The target is a universal stress protein from Latilactobacillus: MADNYQRILVGLDGSTIAQQAFEEAVAVAKRNRAALFIASIVPDNEYASVAVGASMQMIDAETAEAEKRVHEATRYAEEHGVTKVVPIVRVADPRRALAETLPVDYHIDLIMLGITGKGVIQRLLVGSVAQYVSRHATTNVMLVKQRTLQEPVATEEK

The starting design is an 86-residue minibinder: GYEVFEIGDFRIYRDPETGNFYVERIDDDDDDDDDGVELVYSRRTVRRLREEYDEDAALIALVRHFARVRGLPFREGRVVRRRRLR

The site centres on the target's V141–K145 strand, which pairs backbone to backbone with the binder's fourth strand. Binder helices cover target M1 and Y5 and reach the helix bearing target E24, while target S134–N140 lies by the end of the paired strands. All structures and outcomes here are computed, not measured.

## Design 1

Q: Binder loop residue G36 makes a backbone hydrogen bond with target K145, and fourth-strand L39 touches target V141 and M142. What does G36V+L39F do?

A: Predicted binding is essentially unchanged, so the starting design remains the parent sequence. V36 keeps the bond, and F39 trades target V141 for Y5, L110 and N140, without net benefit.

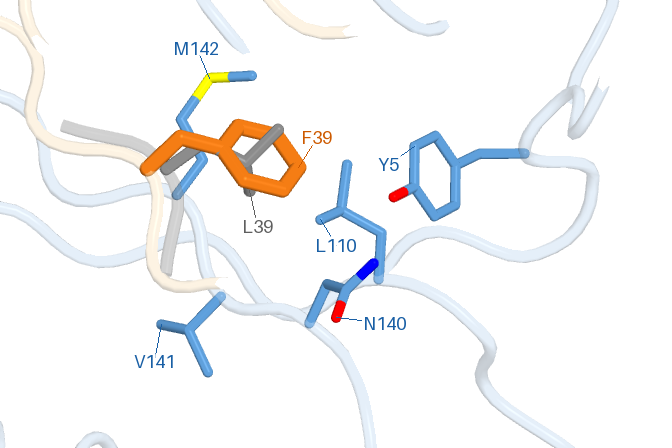
L39F (old side chain gray, new orange) is shown with target Y5, L110, N140 and M142 (blue). Dashes in these pictures mark polar contacts in a single prediction; the description keeps to bonds found in a majority of the models.

## Design 2

Q: In the binder, third-strand N20 hydrogen-bonds to the backbone of target S134, and the loop backbone at S42 bonds to target N140. How does N20L+S42R fare?

A: The modelled interface improves, and both swaps are kept. L20 only grazes S134, but R42 adds hydrogen bonds to the target backbone at S134, A137 and T139. Arginine's long reach and multiple donors probably suit these carbonyls, though neither swap is tested alone.

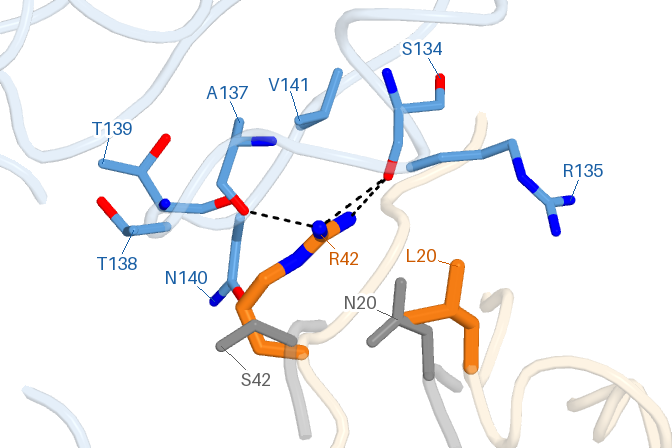
N20L+S42R is shown with target S134, A137, T139 and N140.

## Design 3

Q: Binder loop residue D27 has no stable target contact, while second-helix V69 meets target Y5 and N32. What follows from D27Y+V69W?

A: Predicted binding is greatly reduced. Y27 stays clear of the target, and W69 adds target N4, V28 and R31. These contacts do not explain the loss.

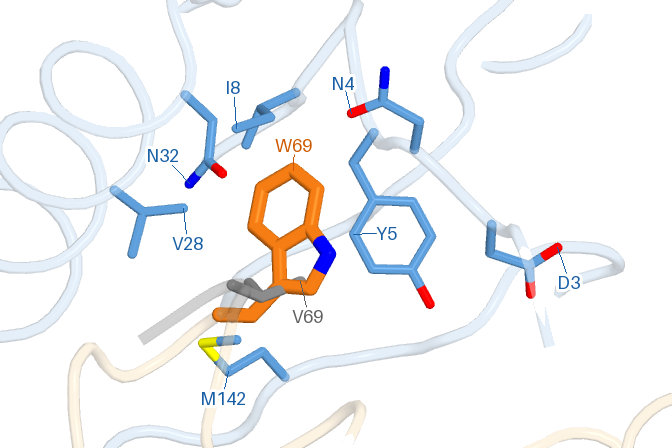
V69W is shown with target N4, Y5, V28 and N32.

## Design 4

Q: The binder's fourth-strand V37 rests against target E24, M142 and V144, and loop residue G71 brushes target R31. What about V37K+G71Q?

A: This is a far poorer predicted binder, with no reliable placement on the target. A charge may be unwelcome on V37's largely nonpolar patch, or the loop may need glycine's flexibility.

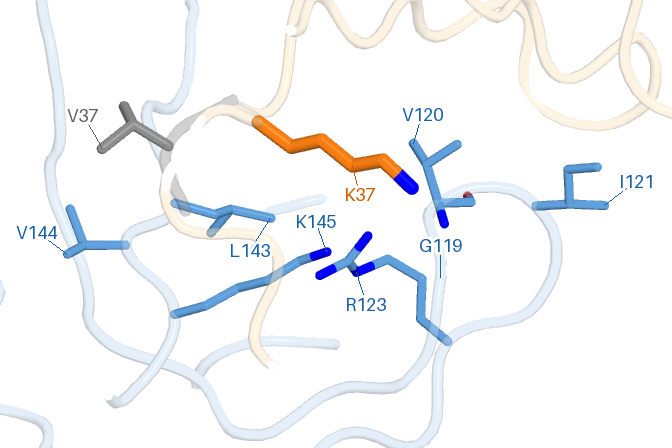
V37K is overlaid on the parent's pose, near target L143, V144 and K145.

## Design 5

Q: Binder H65, in the second helix, lies against target Y5, and G71 skims target R31. What does H65Y+G71Y do?

A: The modelled interface deteriorates sharply, and no dependable binding arrangement emerges. Either larger ring could crowd its surroundings.

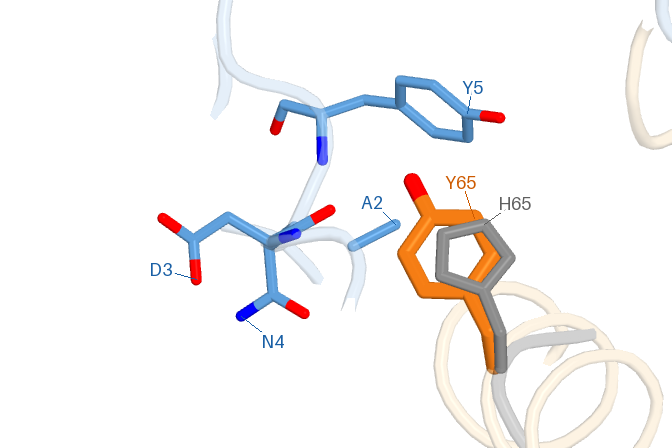
H65Y is overlaid on the parent's pose, near target D3, N4 and Y5.

## Design 6

Q: Y41, in the binder's fourth strand, lightly touches target N140. How does Y41F compare?

A: It is predicted to bind more tightly and becomes the parent sequence. F41 grazes target M1 and N140. Elsewhere, binder H65 and R70 gain hydrogen bonds while some packing is lost. Removing the hydroxyl may suit the nonpolar M1 side chain, but the contacts offer no clear explanation.

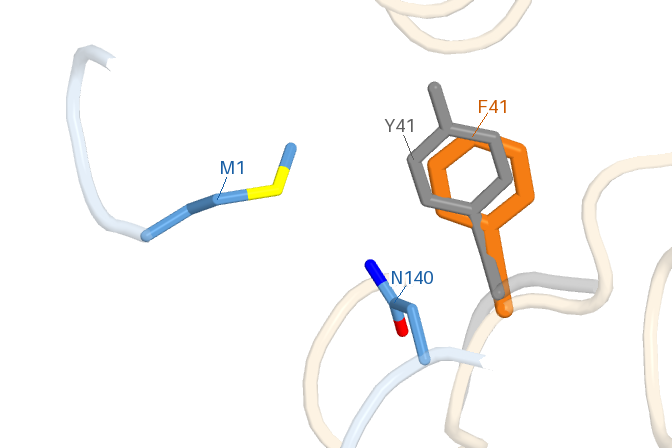
Y41F is shown with target M1 and N140.

## Design 7

Q: Binder loop residue D33 lacks a lasting target contact, and fourth-strand E38 pairs with the backbone of target L143. What comes of D33E+E38Y?

A: Predicted binding stays about level, and neither swap is kept. E33 brushes target R147, while Y38 reaches target L124 and retains the backbone pairing, which needs no particular side chain.

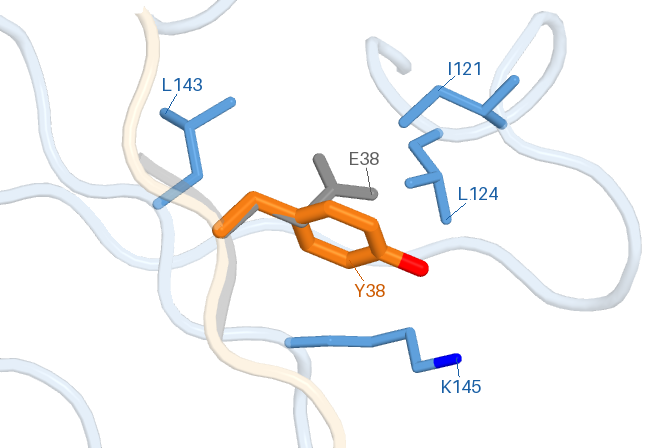
E38Y is shown with target L124, L143 and K145.

## Design 8

Q: On the binder's second helix, H65 contacts target M1 and Y5. R70 forms a salt bridge with target E24 and also meets R31 and M142. What does H65Y+R70K do?

A: The design is predicted to bind far more weakly. Y65 exchanges target M1 for D3, and K70 keeps the salt bridge but loses M142. Both designs containing H65Y fare badly, casting suspicion on tyrosine without isolating it.

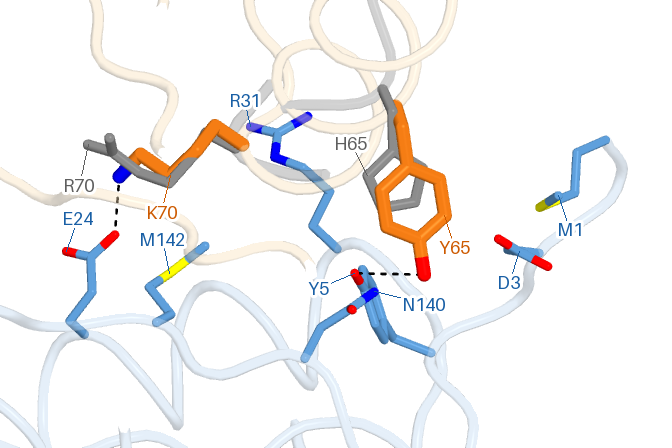
H65Y+R70K is shown with target M1, Y5, E24 and M142.

## Design 9

Q: Binder E38 pairs with target L143, and neighbouring L39 touches target M142. How does E38V+L39Y fare?

A: Predicted binding is much reduced. V38 reaches target V120, while Y39 adds L110 and hydrogen bonds to Y5 and N140. Fitting a large, polar-tipped ring here may cost more than those bonds return, although E38V could contribute.

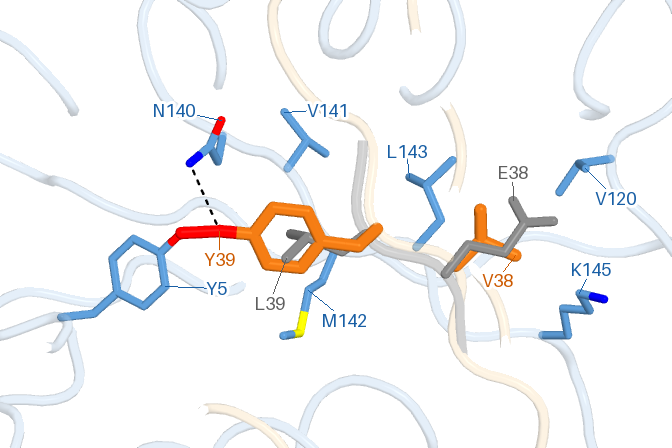
E38V+L39Y is shown with target Y5, V120, N140 and M142.

## Design 10

Q: Binder loop residue Y2 has no consistent target contact. Fourth-strand V40 bonds to the backbone of target V141 and nestles against V141 and L143. What about Y2F+V40I?

A: The modelled interface is about as good as before, and the parent sequence stands. F2 skims target R123. I40 reproduces valine's contacts, suggesting that either branched nonpolar residue fits.

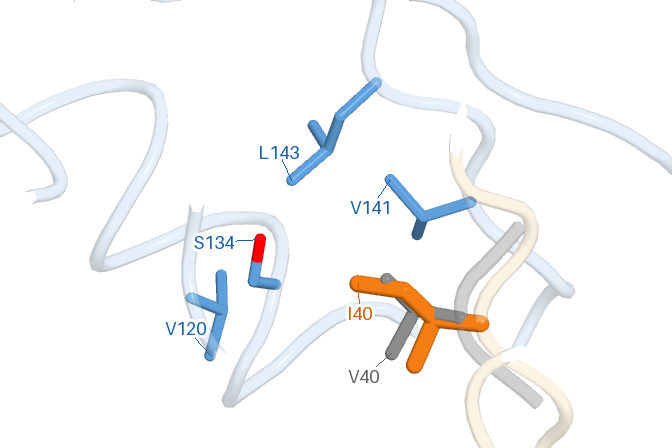
V40I is shown with target V141 and L143.

## Design 11

Q: The binder's own E24, in its third strand, grazes target K145, while R70 engages target E24, R31 and M142. What does E24D+R70L do?

A: Predicted binding hardly changes, and the swaps are dropped. Binder D24 forms a salt bridge with K145, while L70 retains only M142. Either R70's salt bridge is dispensable, it seems, or the new one compensates.

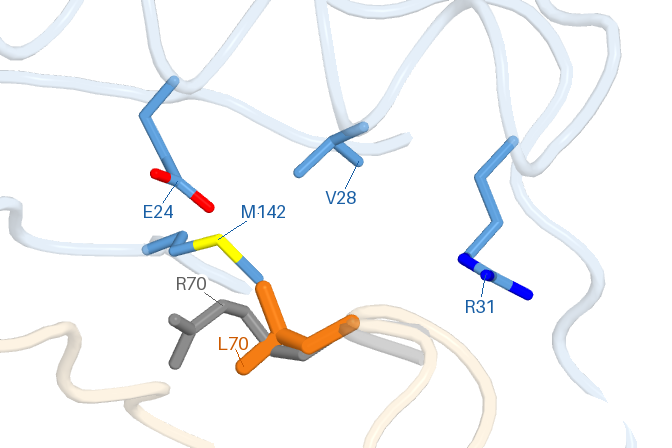
R70L is shown with target E24, R31 and M142.

## Design 12

Q: Binder E38 pairs with target L143, and loop residue D54 makes no regular target contact. What follows from E38Y+D54G?

A: This is a better predicted binder, and both swaps carry forward. Y38 keeps the pairing and leans on target V120, binder L20 meets target R135, and G54 remains unengaged. The ring may help by covering nonpolar surface, but E38Y brings no gain in design 7, so D54G or the combination may matter.

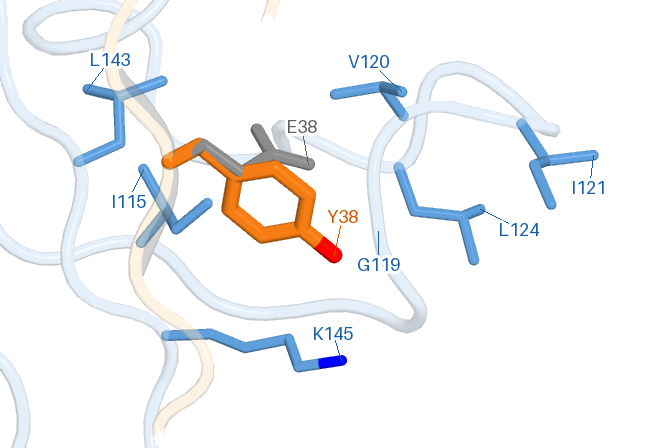
E38Y is shown with target V120, L124 and L143.

## Design 13

Q: Binder V37 touches target E24, M142 and V144, and R42 bonds to the target backbone at S134, A137 and T139. How does V37D+R42L fare?

A: The modelled interface deteriorates severely, leaving the binder's position uncertain. Aspartate would put a negative charge near nonpolar residues and target E24, and leucine cannot supply arginine's hydrogen bonds, so either could be responsible.

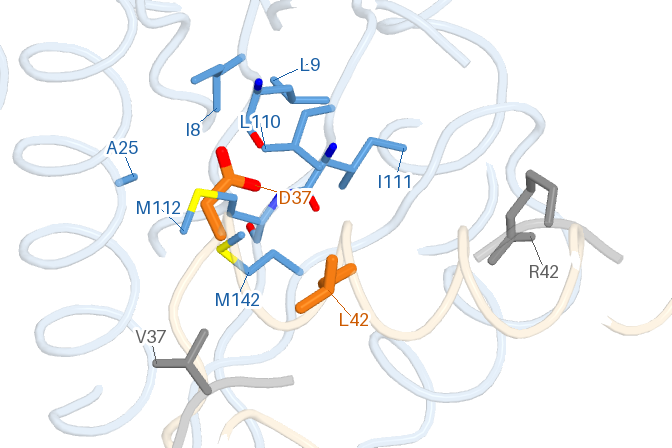
V37D+R42L is overlaid on the parent's pose, with target L110, M112 and M142.

## Design 14

Q: With binder V37 on that same patch and R42 bonded to the same backbone stretch, what does V37L+R42H do?

A: Predicted binding is reduced. L37 preserves valine's contacts, whereas H42 loses the bonds to target S134, A137 and T139. Histidine's shorter reach is the likelier cause, though it is not isolated.

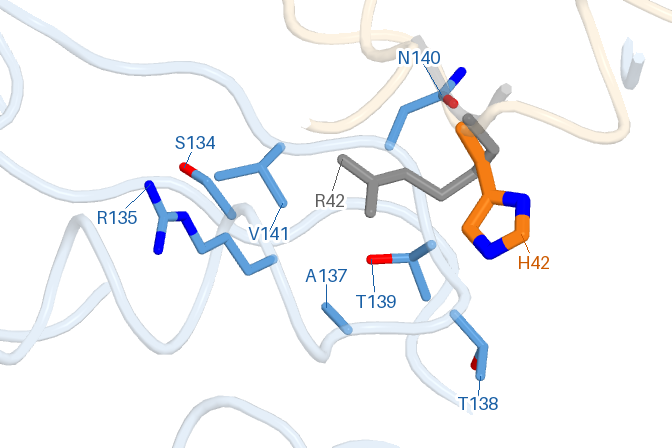
R42H is shown with target S134, A137, T138 and T139.

## Design 15

Q: Binder L39 sits against target M142. What does L39F do alone?

A: The design is predicted to bind more weakly, although F39 adds target Y5, L110 and N140. The ring probably fits less comfortably than leucine. In design 1, G36V or the different parent sequence may mask that cost.

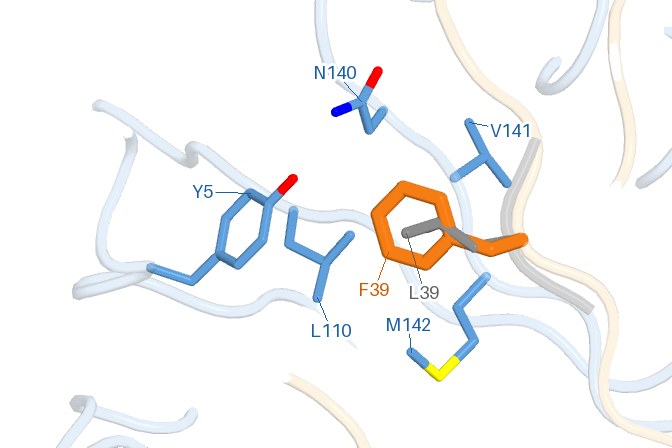
L39F is shown with target Y5, L110, N140 and M142.

## Design 16

Q: D33 and D34, in the binder's acidic loop, have no persistent target contacts. What comes of D33Q+D34W?

A: Predicted binding is much the same, so the parent sequence stays. Q33 remains unengaged and W34 only brushes target K145, suggesting that these positions contribute little.

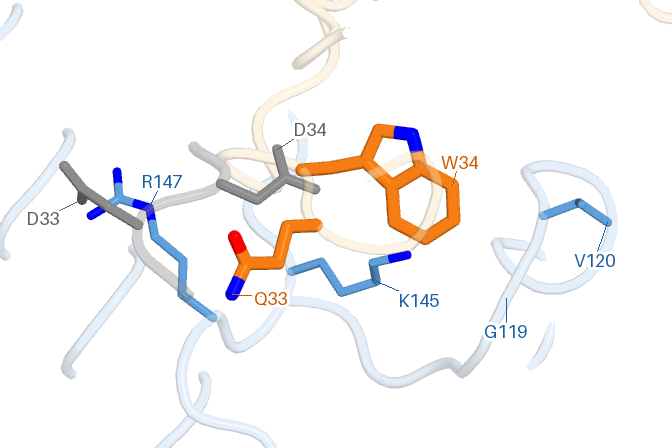
D33Q+D34W is shown with target K145 and R147.

## What this target wants

Design 12 is the best overall, carrying N20L+E38Y+Y41F+S42R+D54G: GYEVFEIGDFRIYRDPETGLFYVERIDDDDDDDDDGVYLVFRRRTVRRLREEYGEDAALIALVRHFARVRGLPFREGRVVRRRRLR

It is a far better predicted binder than the starting design, and its interface is modelled with confidence.

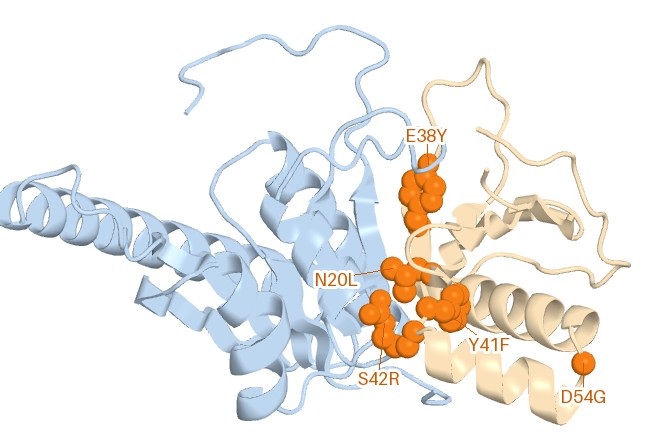
The final complex shows the target in pale blue, the binder in pale orange and the changed side chains as orange spheres.

The predictions favor a binder strand paired with target V141–K145 through the backbones of positions 36, 38 and 40. Its side chains are best kept moderate and nonpolar at V37, L39 and position 40, where valine or isoleucine serves. Tyrosine is accommodated at 38, and phenylalanine is preferred to tyrosine at 41. Just beyond the strand, arginine at 42 appears well suited to the target backbone at S134, A137 and T139. On the binder's second helix, the predictions favor keeping H65 and V69 against target Y5, with position 70 reaching target M142.

The predictions argue against aromatic rings at binder position 39. On the less certain evidence of paired swaps, they also disfavor charge at 37, shorter residues at 42, larger rings at 65 or 69, and replacing G71. Extra contacts alone do not make a better predicted binder.